The target is a secretion system C-terminal sorting domain-containing protein from Flavobacteriaceae.

Target sequence: MEGFSIYPNPVSNNVFTISSASSLEKQVKLYNTVGTLVLDKIVSNKQRINVSHLNAGIYILRVIENNKTATRKLVIK

Starting nanobody, numbered sequentially along the chain: QVQLVESGGGLVQAGGSLKVSCAASGRTISDDDVAWFRQAPGKEREFVSGIILGVITLYADSVKGRFTISRDNTKNTVSLQMDSLKPEDTAVYYCAASDKDDHDIENGKDWDYWGQGTQVTVSS

The two are predicted to dock like this:
């Protein structure tokens, strides 16, 4: 995925943003360490994503845009 | 020098099982992210499975429920048990490792250390 970015990581104020080179909508999935899906949203480029309902810890972030994917570690403080 | 060496590839009938293993030298991979990728002829290298941060196991949807990734830190190895094999699983299987804190886990270009691959062929 061209130009993919997560900001901030670690997430320290319950909000993070994702962006890519494309303005297309993105499906954002978060999984906890045992593989449970804990967030599944469709967002615009650079849209703020609230994670105040999630415990501090490490998550797997998967983002899907127009059949392209990015998979990253996300740390929530 | 870091070296990853895959073994255990071969020819197997559809529905059969095979285990591939990756031995690391020159580096202890117990603290690394480790993964298996595969590449079929004429296709791009694709993510198969990984162990992330030593504890999180990931699987591509096409192999989930059939493949099991494991590691043995005393032997500095990572293995992939492949059950219920299909002709579509035919590929060269590559072991990869990374010590980066932040990389795209399913993108092969974001991995630092690679083996030379082992051929797995599934016949009907």
């Amino acid at each position: 995925m061209e130009g993919f970015s997560i900001y901030p990581n670690p997430v320290s104020n319950n909000v993070f943003t994702i962006s890519s080179a494309s303005s297309l909508e993105k499906q954002v999935k978060l999984y906890n360490t045992v593989g449970t899906l804990v967030l599944d949203k469709i967002v615009s480029n650079k849209q703020r994503i609230n994670v105040s309902h999630l415990n501090a810890g490490i998550y797997i972030l998967r983002v899907i845009e127009n059949n392209k994917t990015a998979t990253r570690k996300l740390v929530i403080k | 020098q870091v070296q990853l060496v895959e073994s255990g590839g071969g020819l197997v009938q559809a529905g059969g099982s095979l285990k591939v293993s990756c031995a690391a030298s020159g580096r202890t991979i117990s603290d690394d992210d480790v993964a298996w990728f595969r590449q079929a002829p004429g296709k791009e290298r694709e993510f198969v499975s990984g162990i992330i941060l030593g504890v999180i196991t990931l699987y591509a949807d096409s192999v989930k429920g059939r493949f099991t990734i494991s590691r043995d830190n005393t032997k500095n190895t990572v293995s992939l048990q492949m059950d219920s094999l299909k002709p579509e699983d035919t590929a060269v299987y590559y072991c990869a490792a990374s010590d980066k804190d932040d990389h795209d886990i399913e993108n092969g270009k974001d991995w630092d250390y690679w083996g030379q691959g082992t051929q797995v062929t599934v016949s009907s």

All structures and outcomes described here are computed predictions, not experimental measurements.

## Design 1: position 106

The first mutation puts asparagine in place of the binder's Glu106, a CDR3 residue that forms a salt bridge with target Arg62 and both packs against and hydrogen-bonds to target Thr71. The variant is predicted to bind about as well as its parent, the starting nanobody, which is retained. Asn106 gives up the salt bridge but touches target Thr69 and adds a hydrogen bond to the Thr71 backbone, perhaps an even exchange.

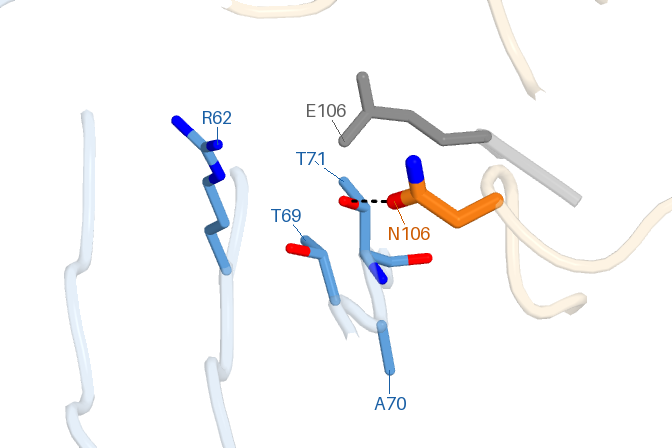
Asparagine in place of Glu106 near target Arg62, Thr69 and Thr71, with the old side chain gray, the new one orange and target residues blue. These views use one predicted model apiece and draw its polar contacts as dashes; the text follows the consensus of the predictions, so the two can differ.

## Design 2: positions 57 and 106

Asparagine in place of Glu106 is now paired with proline in place of Thr57, a CDR2 residue without steady target contact. The pair is predicted to be neutral for binding and is not kept. Asn106 repeats its earlier contacts, and framework Lys64 comes near the like-charged target Arg62. Pro57 stays off the interface, which may be why it is tolerated.

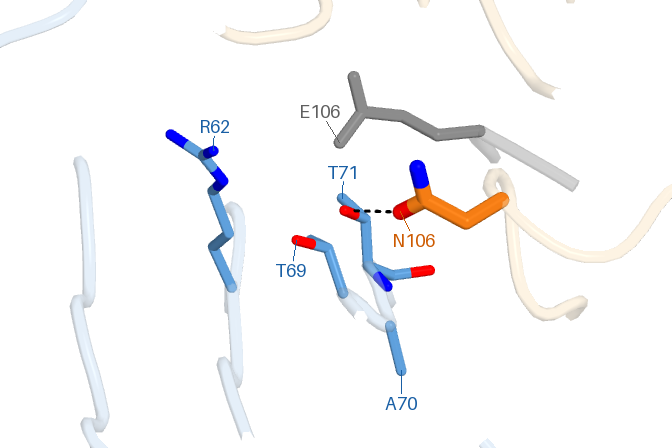
Asparagine in place of Glu106, with target Arg62, Thr69, Ala70 and Thr71.

## Design 3: positions 101 and 103

In CDR3, phenylalanine goes in place of Asp101 and tyrosine in place of His103. Asp101 makes a backbone hydrogen bond to target Lys73, while His103 only grazes the target's Thr71 to Lys73 stretch. The prediction is a large gain, and this design becomes the parent.

Phe101 packs against target Lys73 and Val75, and Tyr103 makes a backbone hydrogen bond to target Arg72. An aromatic ring plausibly suits the nonpolar surface offered by a valine and a lysine's hydrocarbon stem, though this design cannot divide the credit between the mutations.

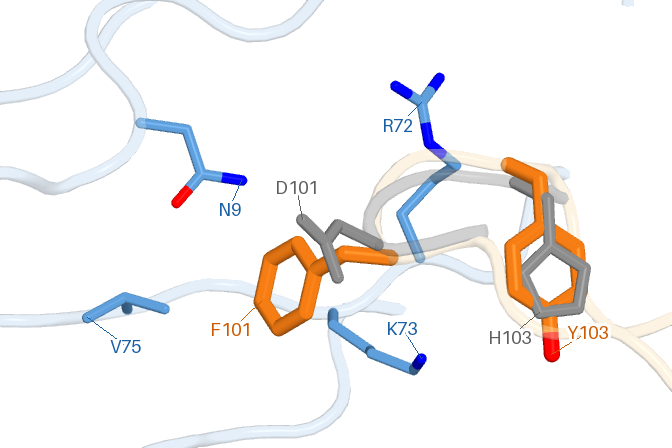
Phenylalanine in place of Asp101 and tyrosine in place of His103, with target Arg72, Lys73 and Val75.

## Design 4: position 101

Lysine goes in place of Phe101, the ring resting on target Lys73 and Val75. Predicted affinity falls, so phenylalanine stays. Lys101 hardly reaches Lys73 and loses Val75. This single mutation suggests that the ring's packing matters, and a positive charge beside a target lysine may add to the cost.

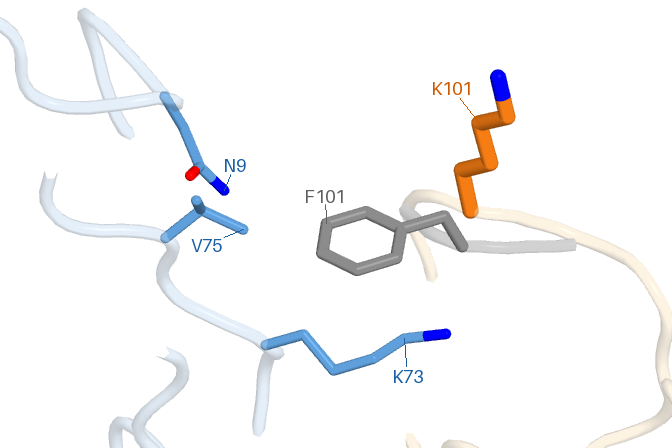
Lysine in place of Phe101, with target Asn9, Lys73 and Val75.

## Design 5: positions 104 and 106

This design has phenylalanine in place of Asp104 and leucine in place of Glu106. Asp104 lies against target Ala70 and hydrogen-bonds to the backbone of target Thr71, while Glu106 pairs with target Arg62. The variant is expected to bind far less avidly than the parent and is dropped. It has no reliable modelled placement, so new contacts are unknown. Neither nonpolar side chain can hydrogen-bond, a possible handicap along this polar strand.

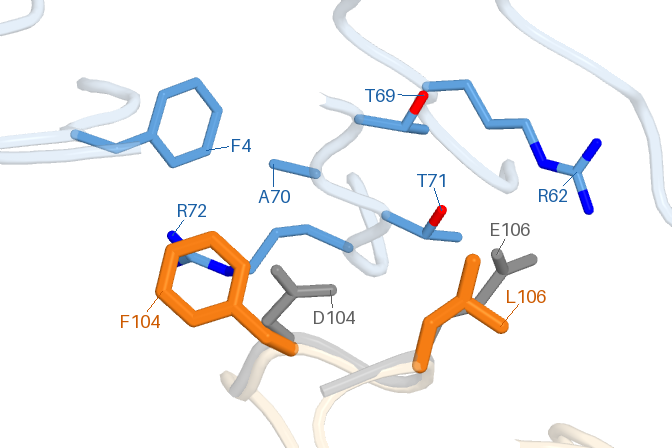
Phenylalanine in place of Asp104 and leucine in place of Glu106, with target Arg62, Ala70 and Thr71.

## Design 6: positions 33 and 53

Tyrosine goes in place of Asp33 in CDR1, and threonine in place of Leu53 in CDR2. Asp33 forms a salt bridge with target Lys73, and Leu53 packs against that lysine and target Ile58. The pair is predicted to be strongly unfavorable and is discarded. No dependable complex emerges, perhaps because Lys73 loses both a countercharge and a nonpolar neighbor.

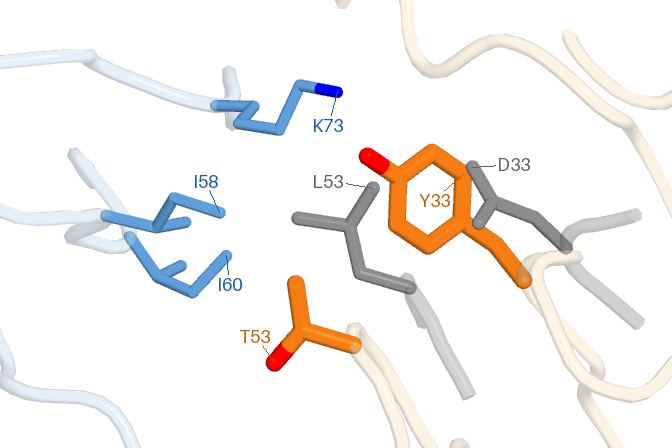
Tyrosine in place of Asp33 and threonine in place of Leu53, with target Ile58, Ile60 and Lys73.

## Design 7: position 102

Leucine goes in place of Asp102, the binder's salt-bridge partner for target Arg72. The computed result is a loss, and aspartate stays.

The loop's contacts rearrange. Leu102 and Tyr103 make backbone hydrogen bonds to target Lys73, and Tyr103 reaches target Asn9 and Val75. Meanwhile the binder's Lys100 loses its bond to Lys73, and Asp104 loses target Ala70 and Thr71. The salt bridge may therefore help to position the whole loop.

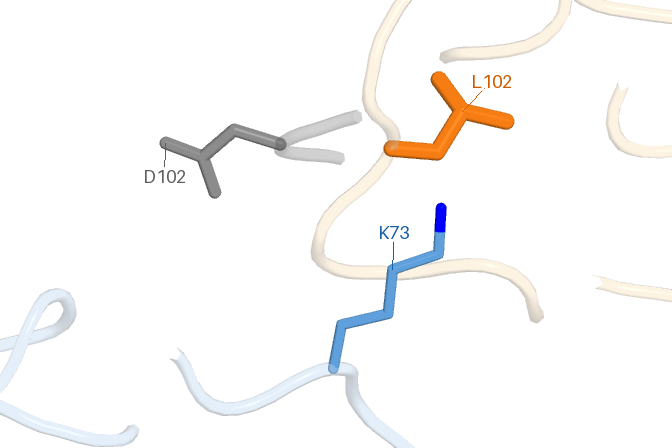
Leucine in place of Asp102 beside target Lys73, with the old binder laid onto the new pose.

## Design 8: positions 98 and 101

Valine goes in place of Ser98, a CDR3 residue with no lasting target contact, and aspartate in place of Phe101, which covers target Lys73 and Val75. Predicted affinity drops, and the parent stands. Val98 makes no steady contact, and Asp101 only brushes Lys73. Valine's share is unknown, but with both charges now tried at 101, nonpolar packing seems the better fit.

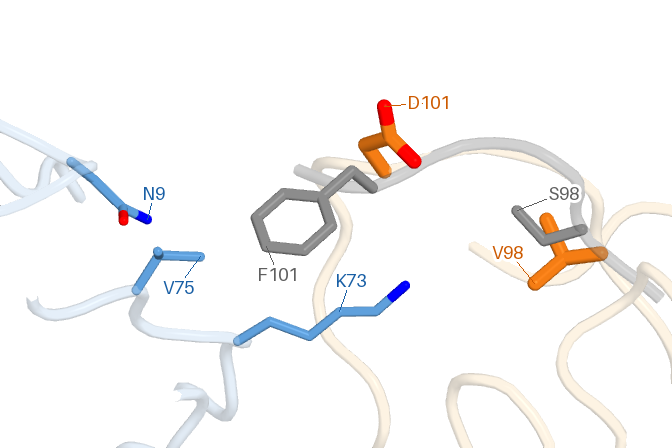
Valine in place of Ser98 and aspartate in place of Phe101, with target Asn9, Lys73 and Val75.

## Design 9: positions 104 and 105

Here arginine is in place of Asp104 and serine in place of Ile105. Both original residues hydrogen-bond to the backbone of target Thr71, Ile105 through its own backbone, and the isoleucine also packs against that threonine. The variant is likely to bind much more weakly than the parent and is rejected. Its position on the target is uncertain. Arginine brings positive charge toward an already basic strand and serine offers little to pack with, so either could be responsible.

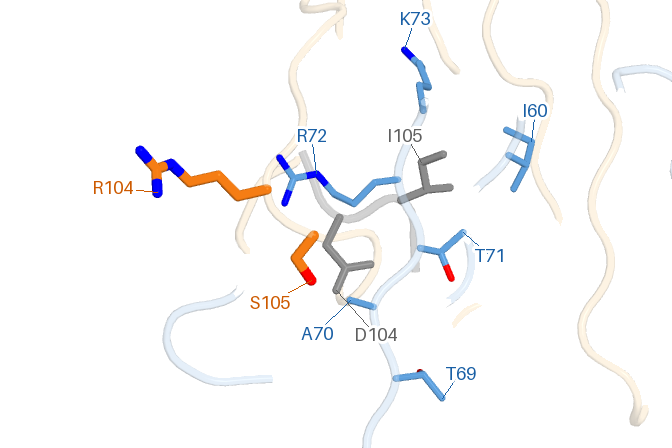
Arginine in place of Asp104 and serine in place of Ile105 near target Ala70, Thr71 and Arg72, with the variant laid onto the earlier pose.

## Design 10: positions 103 and 104

Phenylalanine goes in place of Tyr103, which bonds to target Arg72, and serine in place of Asp104, which holds target Ala70 and Thr71. The combination is computed to be highly unfavorable and is not kept. Both new residues merely skim the strand, and the binder's Glu106 leaves target Arg62 for Ala70 and the Thr71 backbone. These modest chemical changes appear, together, to unseat the middle of the loop.

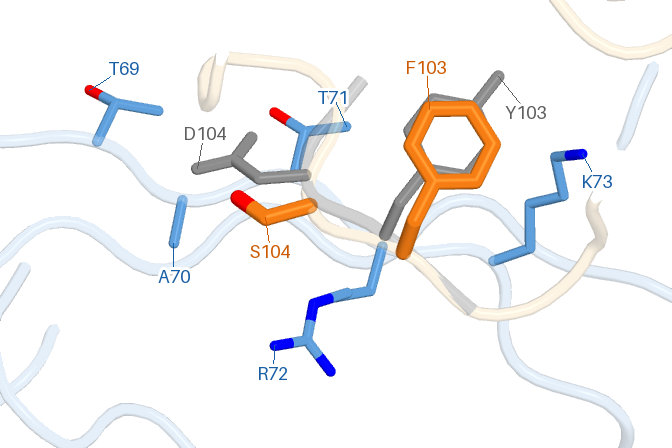
Phenylalanine in place of Tyr103 and serine in place of Asp104, with target Ala70, Thr71 and Arg72.

## Design 11: positions 33 and 103

This design carries glutamate in place of Asp33, the partner of target Lys73, and alanine in place of Tyr103, which bonds to target Arg72. The prediction is a large loss, so the parent remains. No binding arrangement is modelled with confidence. Glutamate keeps the charge but lengthens its reach, while alanine removes the ring, and their effects cannot be separated.

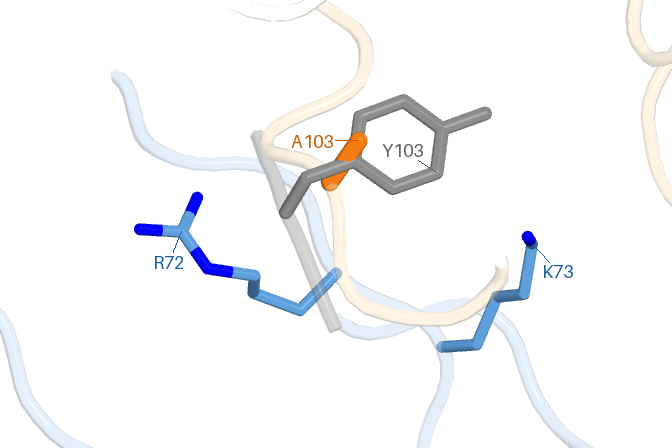
Alanine in place of Tyr103, with target Arg72 and Lys73.

## Design 12: position 105

Arginine alone goes in place of Ile105, which lies against target Thr71 and pairs with it backbone to backbone. Predicted affinity falls steeply, and isoleucine stays. The complex cannot be placed reliably. A long, positive side chain probably fits poorly among the target's Arg62, Arg72 and Lys73, whereas a β-branched one favors the extended shape needed for strand pairing.

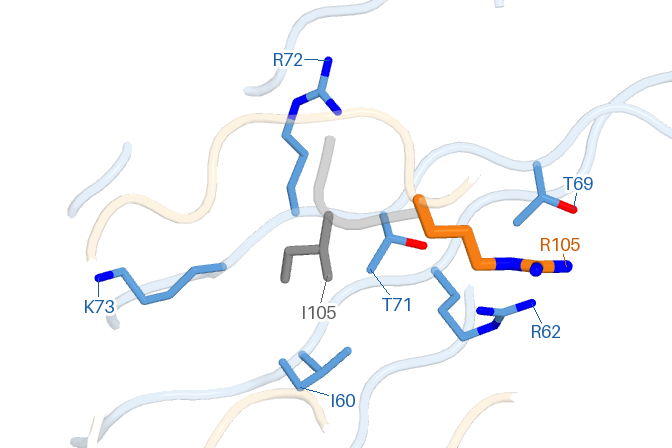
Arginine in place of Ile105, with target Arg62, Thr71, Arg72 and Lys73.

## Design 13: position 103

Glutamine goes in place of Tyr103, whose backbone bonds to target Arg72. The variant is expected to bind less avidly than the parent and is set aside. Gln103 loses that bond and touches the strand only lightly, as histidine did. Since phenylalanine also lacked the bond in design 10, tyrosine in particular may help to hold the backbone in position.

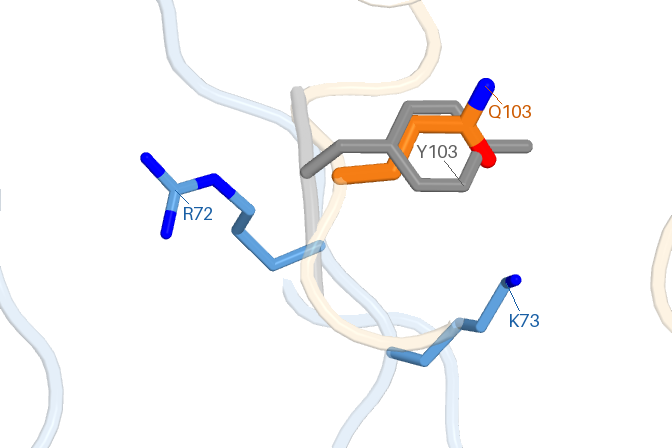
Glutamine in place of Tyr103, with target Arg72 and Lys73.

## Design 14: position 106

Serine goes in place of Glu106, which in this parent pairs with target Arg62 and packs against target Thr71. The mutation is predicted to be favorable, and this design becomes the parent. Ser106 hydrogen-bonds to Thr71, and the binder's Leu58 regains a contact with target Ile60 that was lost in design 3. The salt bridge appears dispensable, perhaps because a short polar side chain can bond to the strand at less cost in flexibility.

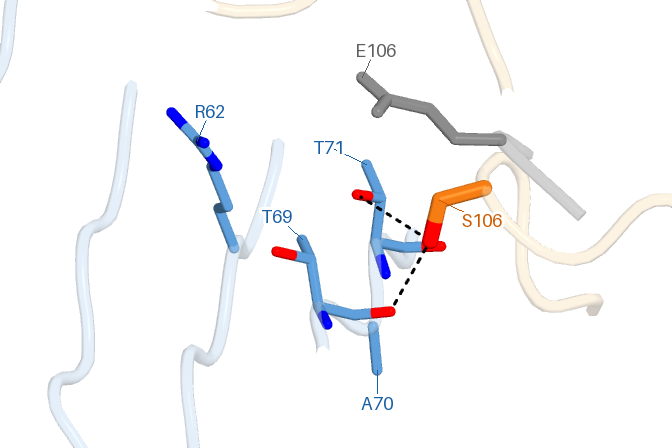
Serine in place of Glu106, with target Arg62, Thr69, Ala70 and Thr71.

## Design 15: position 108

Serine goes in place of Gly108, a CDR3 residue with no consistent target contact. The prediction is essentially no change, and glycine is retained. Ser108 also stays clear of the target, which probably explains the indifference.

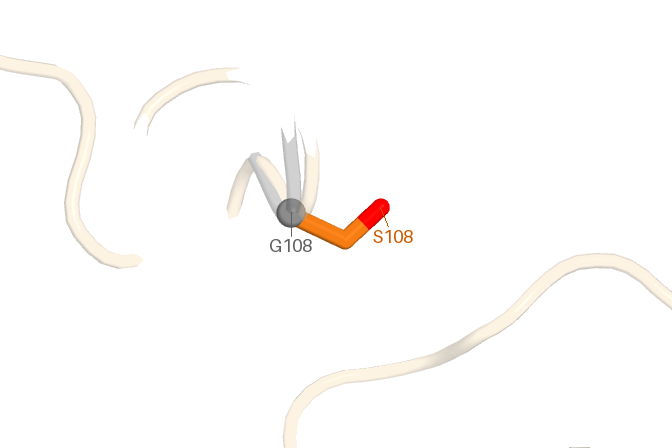
Serine in place of Gly108, with no target residue close enough to be drawn.

## Design 16: positions 104 and 105

Threonine goes in place of Asp104 and asparagine in place of Ile105. Both parent residues bond to the backbone of target Thr71, and Ile105 now packs against target Lys73 as well. Computed affinity drops sharply, and the design is discarded. No trustworthy complex is found. As in design 9, removing the carboxylate and the nonpolar side chain together may loosen the strand pairing.

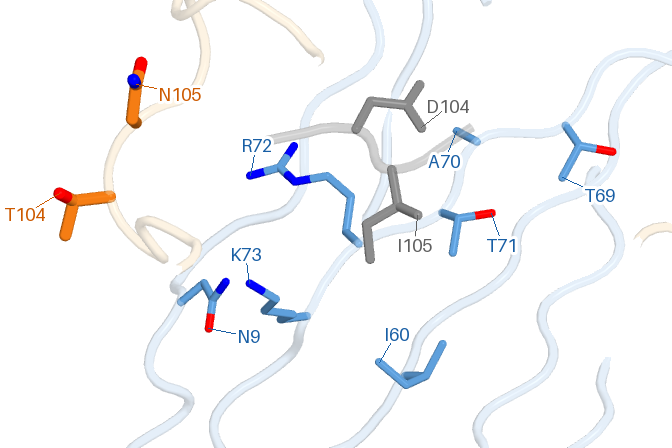
Threonine in place of Asp104 and asparagine in place of Ile105 near target Ala70, Thr71 and Lys73, with the variant laid onto the earlier pose.

## Design 17: positions 33 and 106

Lysine goes in place of Asp33, the countercharge to target Lys73, and asparagine in place of Ser106, which hydrogen-bonds to target Thr71. The variant is likely to bind far less avidly than the parent and is not kept. Its placement is unresolved. Because Asn106 was tolerated earlier, suspicion falls on Lys33, which would turn an attraction into a repulsion.

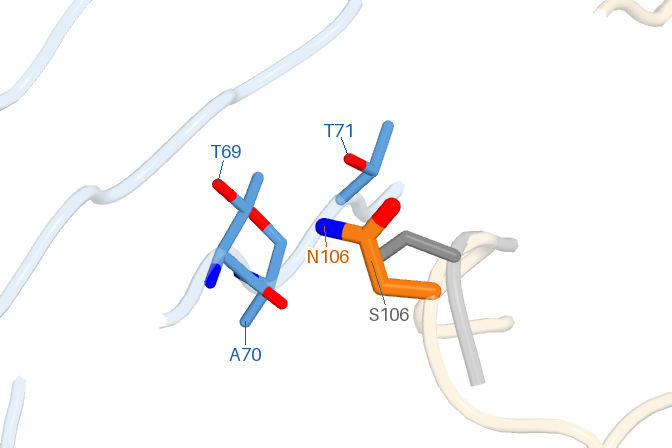
Asparagine in place of Ser106 near target Thr69, Ala70 and Thr71, with the variant laid onto the earlier pose.

## Design 18: positions 55 and 106

Asparagine in place of Ser106, the partner of target Thr71, now comes with aspartate in place of Val55, a CDR2 residue without steady target contact. The pair is predicted to be favorable, giving a new parent.

Asn106 packs against target Thr69 and Ala70 and hydrogen-bonds to Thr71, including its backbone. The binder's Leu53, Leu58 and Ile105 each shed a packing contact, and its Lys64 approaches target Arg62. Asp55 makes no steady contact, though its charge may complement this basic face. Asparagine was neutral against glutamate in design 1, so the gain cannot be assigned to either mutation alone.

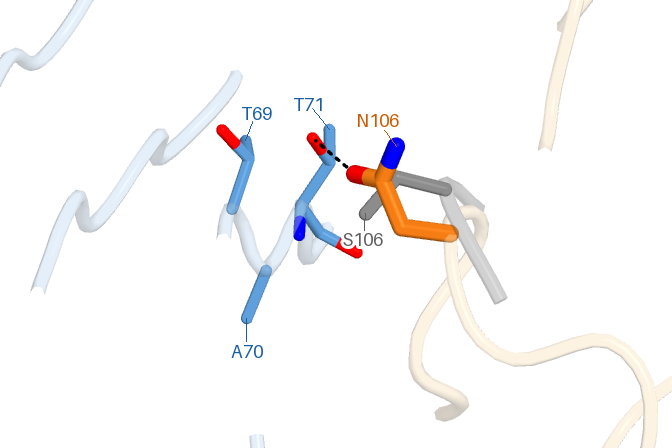
Asparagine in place of Ser106, with target Thr69, Ala70 and Thr71.

## Design 19: positions 105 and 106

Valine goes in place of Ile105, which pairs with target Thr71, and glycine in place of Asn106, which engages target Thr69 through Thr71. The prediction is a large loss, and the parent stands. Val105 preserves the backbone bond and packing, whereas Gly106 scarcely meets Thr71. Lost contacts and added flexibility at 106 are the likelier cause, although valine is not tested alone.

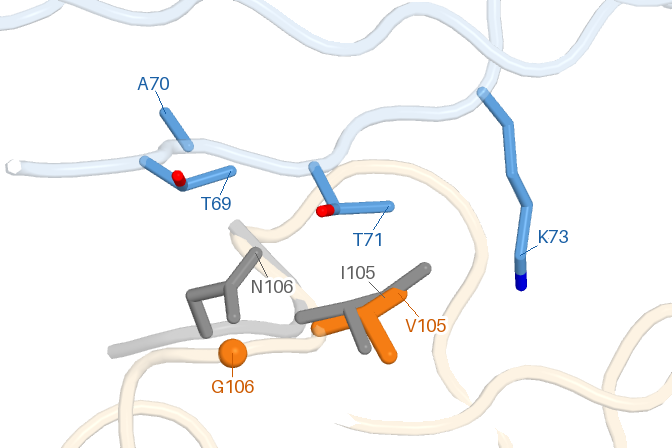
Valine in place of Ile105 and glycine in place of Asn106, with target Thr69, Ala70 and Thr71.

## What the target favors

Design 18 is the best overall, with a confidently modelled interface and predicted binding far better than at the start. It carries aspartate in place of Val55, phenylalanine in place of Asp101, tyrosine in place of His103 and asparagine in place of Glu106.

Final sequence: QVQLVESGGGLVQAGGSLKVSCAASGRTISDDDVAWFRQAPGKEREFVSGIILGDITLYADSVKGRFTISRDNTKNTVSLQMDSLKPEDTAVYYCAASDKFDYDINNGKDWDYWGQGTQVTVSS

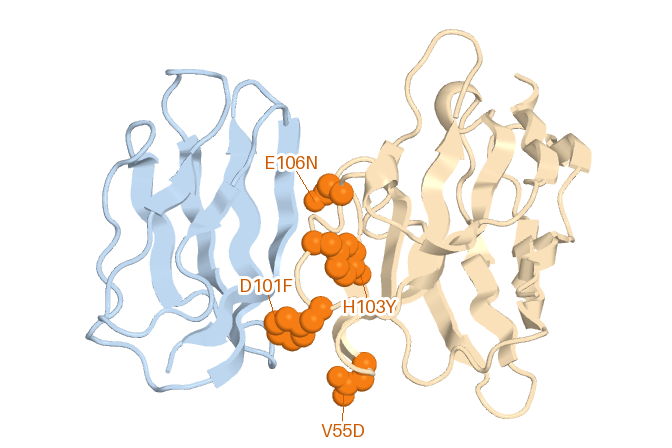
The final complex, with the target pale blue, the binder pale orange and side chains that differ from the start as orange spheres.

The predictions favor a CDR3 laid along the target strand from Thr69 to Val75. They prefer phenylalanine at binder position 101, covering target Ile58, Lys73 and Val75, and aspartate at 102, engaging target Arg72 and Asn9. Tyrosine is preferred at 103, a nonpolar β-branched residue at 105, and a small polar residue, serine or asparagine, at 106 to bond with target Thr71.

Asp33, facing target Lys73, and Asp104, bonding to the Thr71 backbone, also look worth keeping, although each was changed only alongside another residue. In CDR2, nonpolar side chains at 52, 53 and 56 pack against the target's Thr33, Ile60 and Lys73.

The predictions argue against positive charge at 101 or 105, and probably at 33 or 104. They also disfavor giving up the ring at 101, the tyrosine at 103 or the salt bridge at 102, and probably removing the hydrogen-bonding side chain at 106.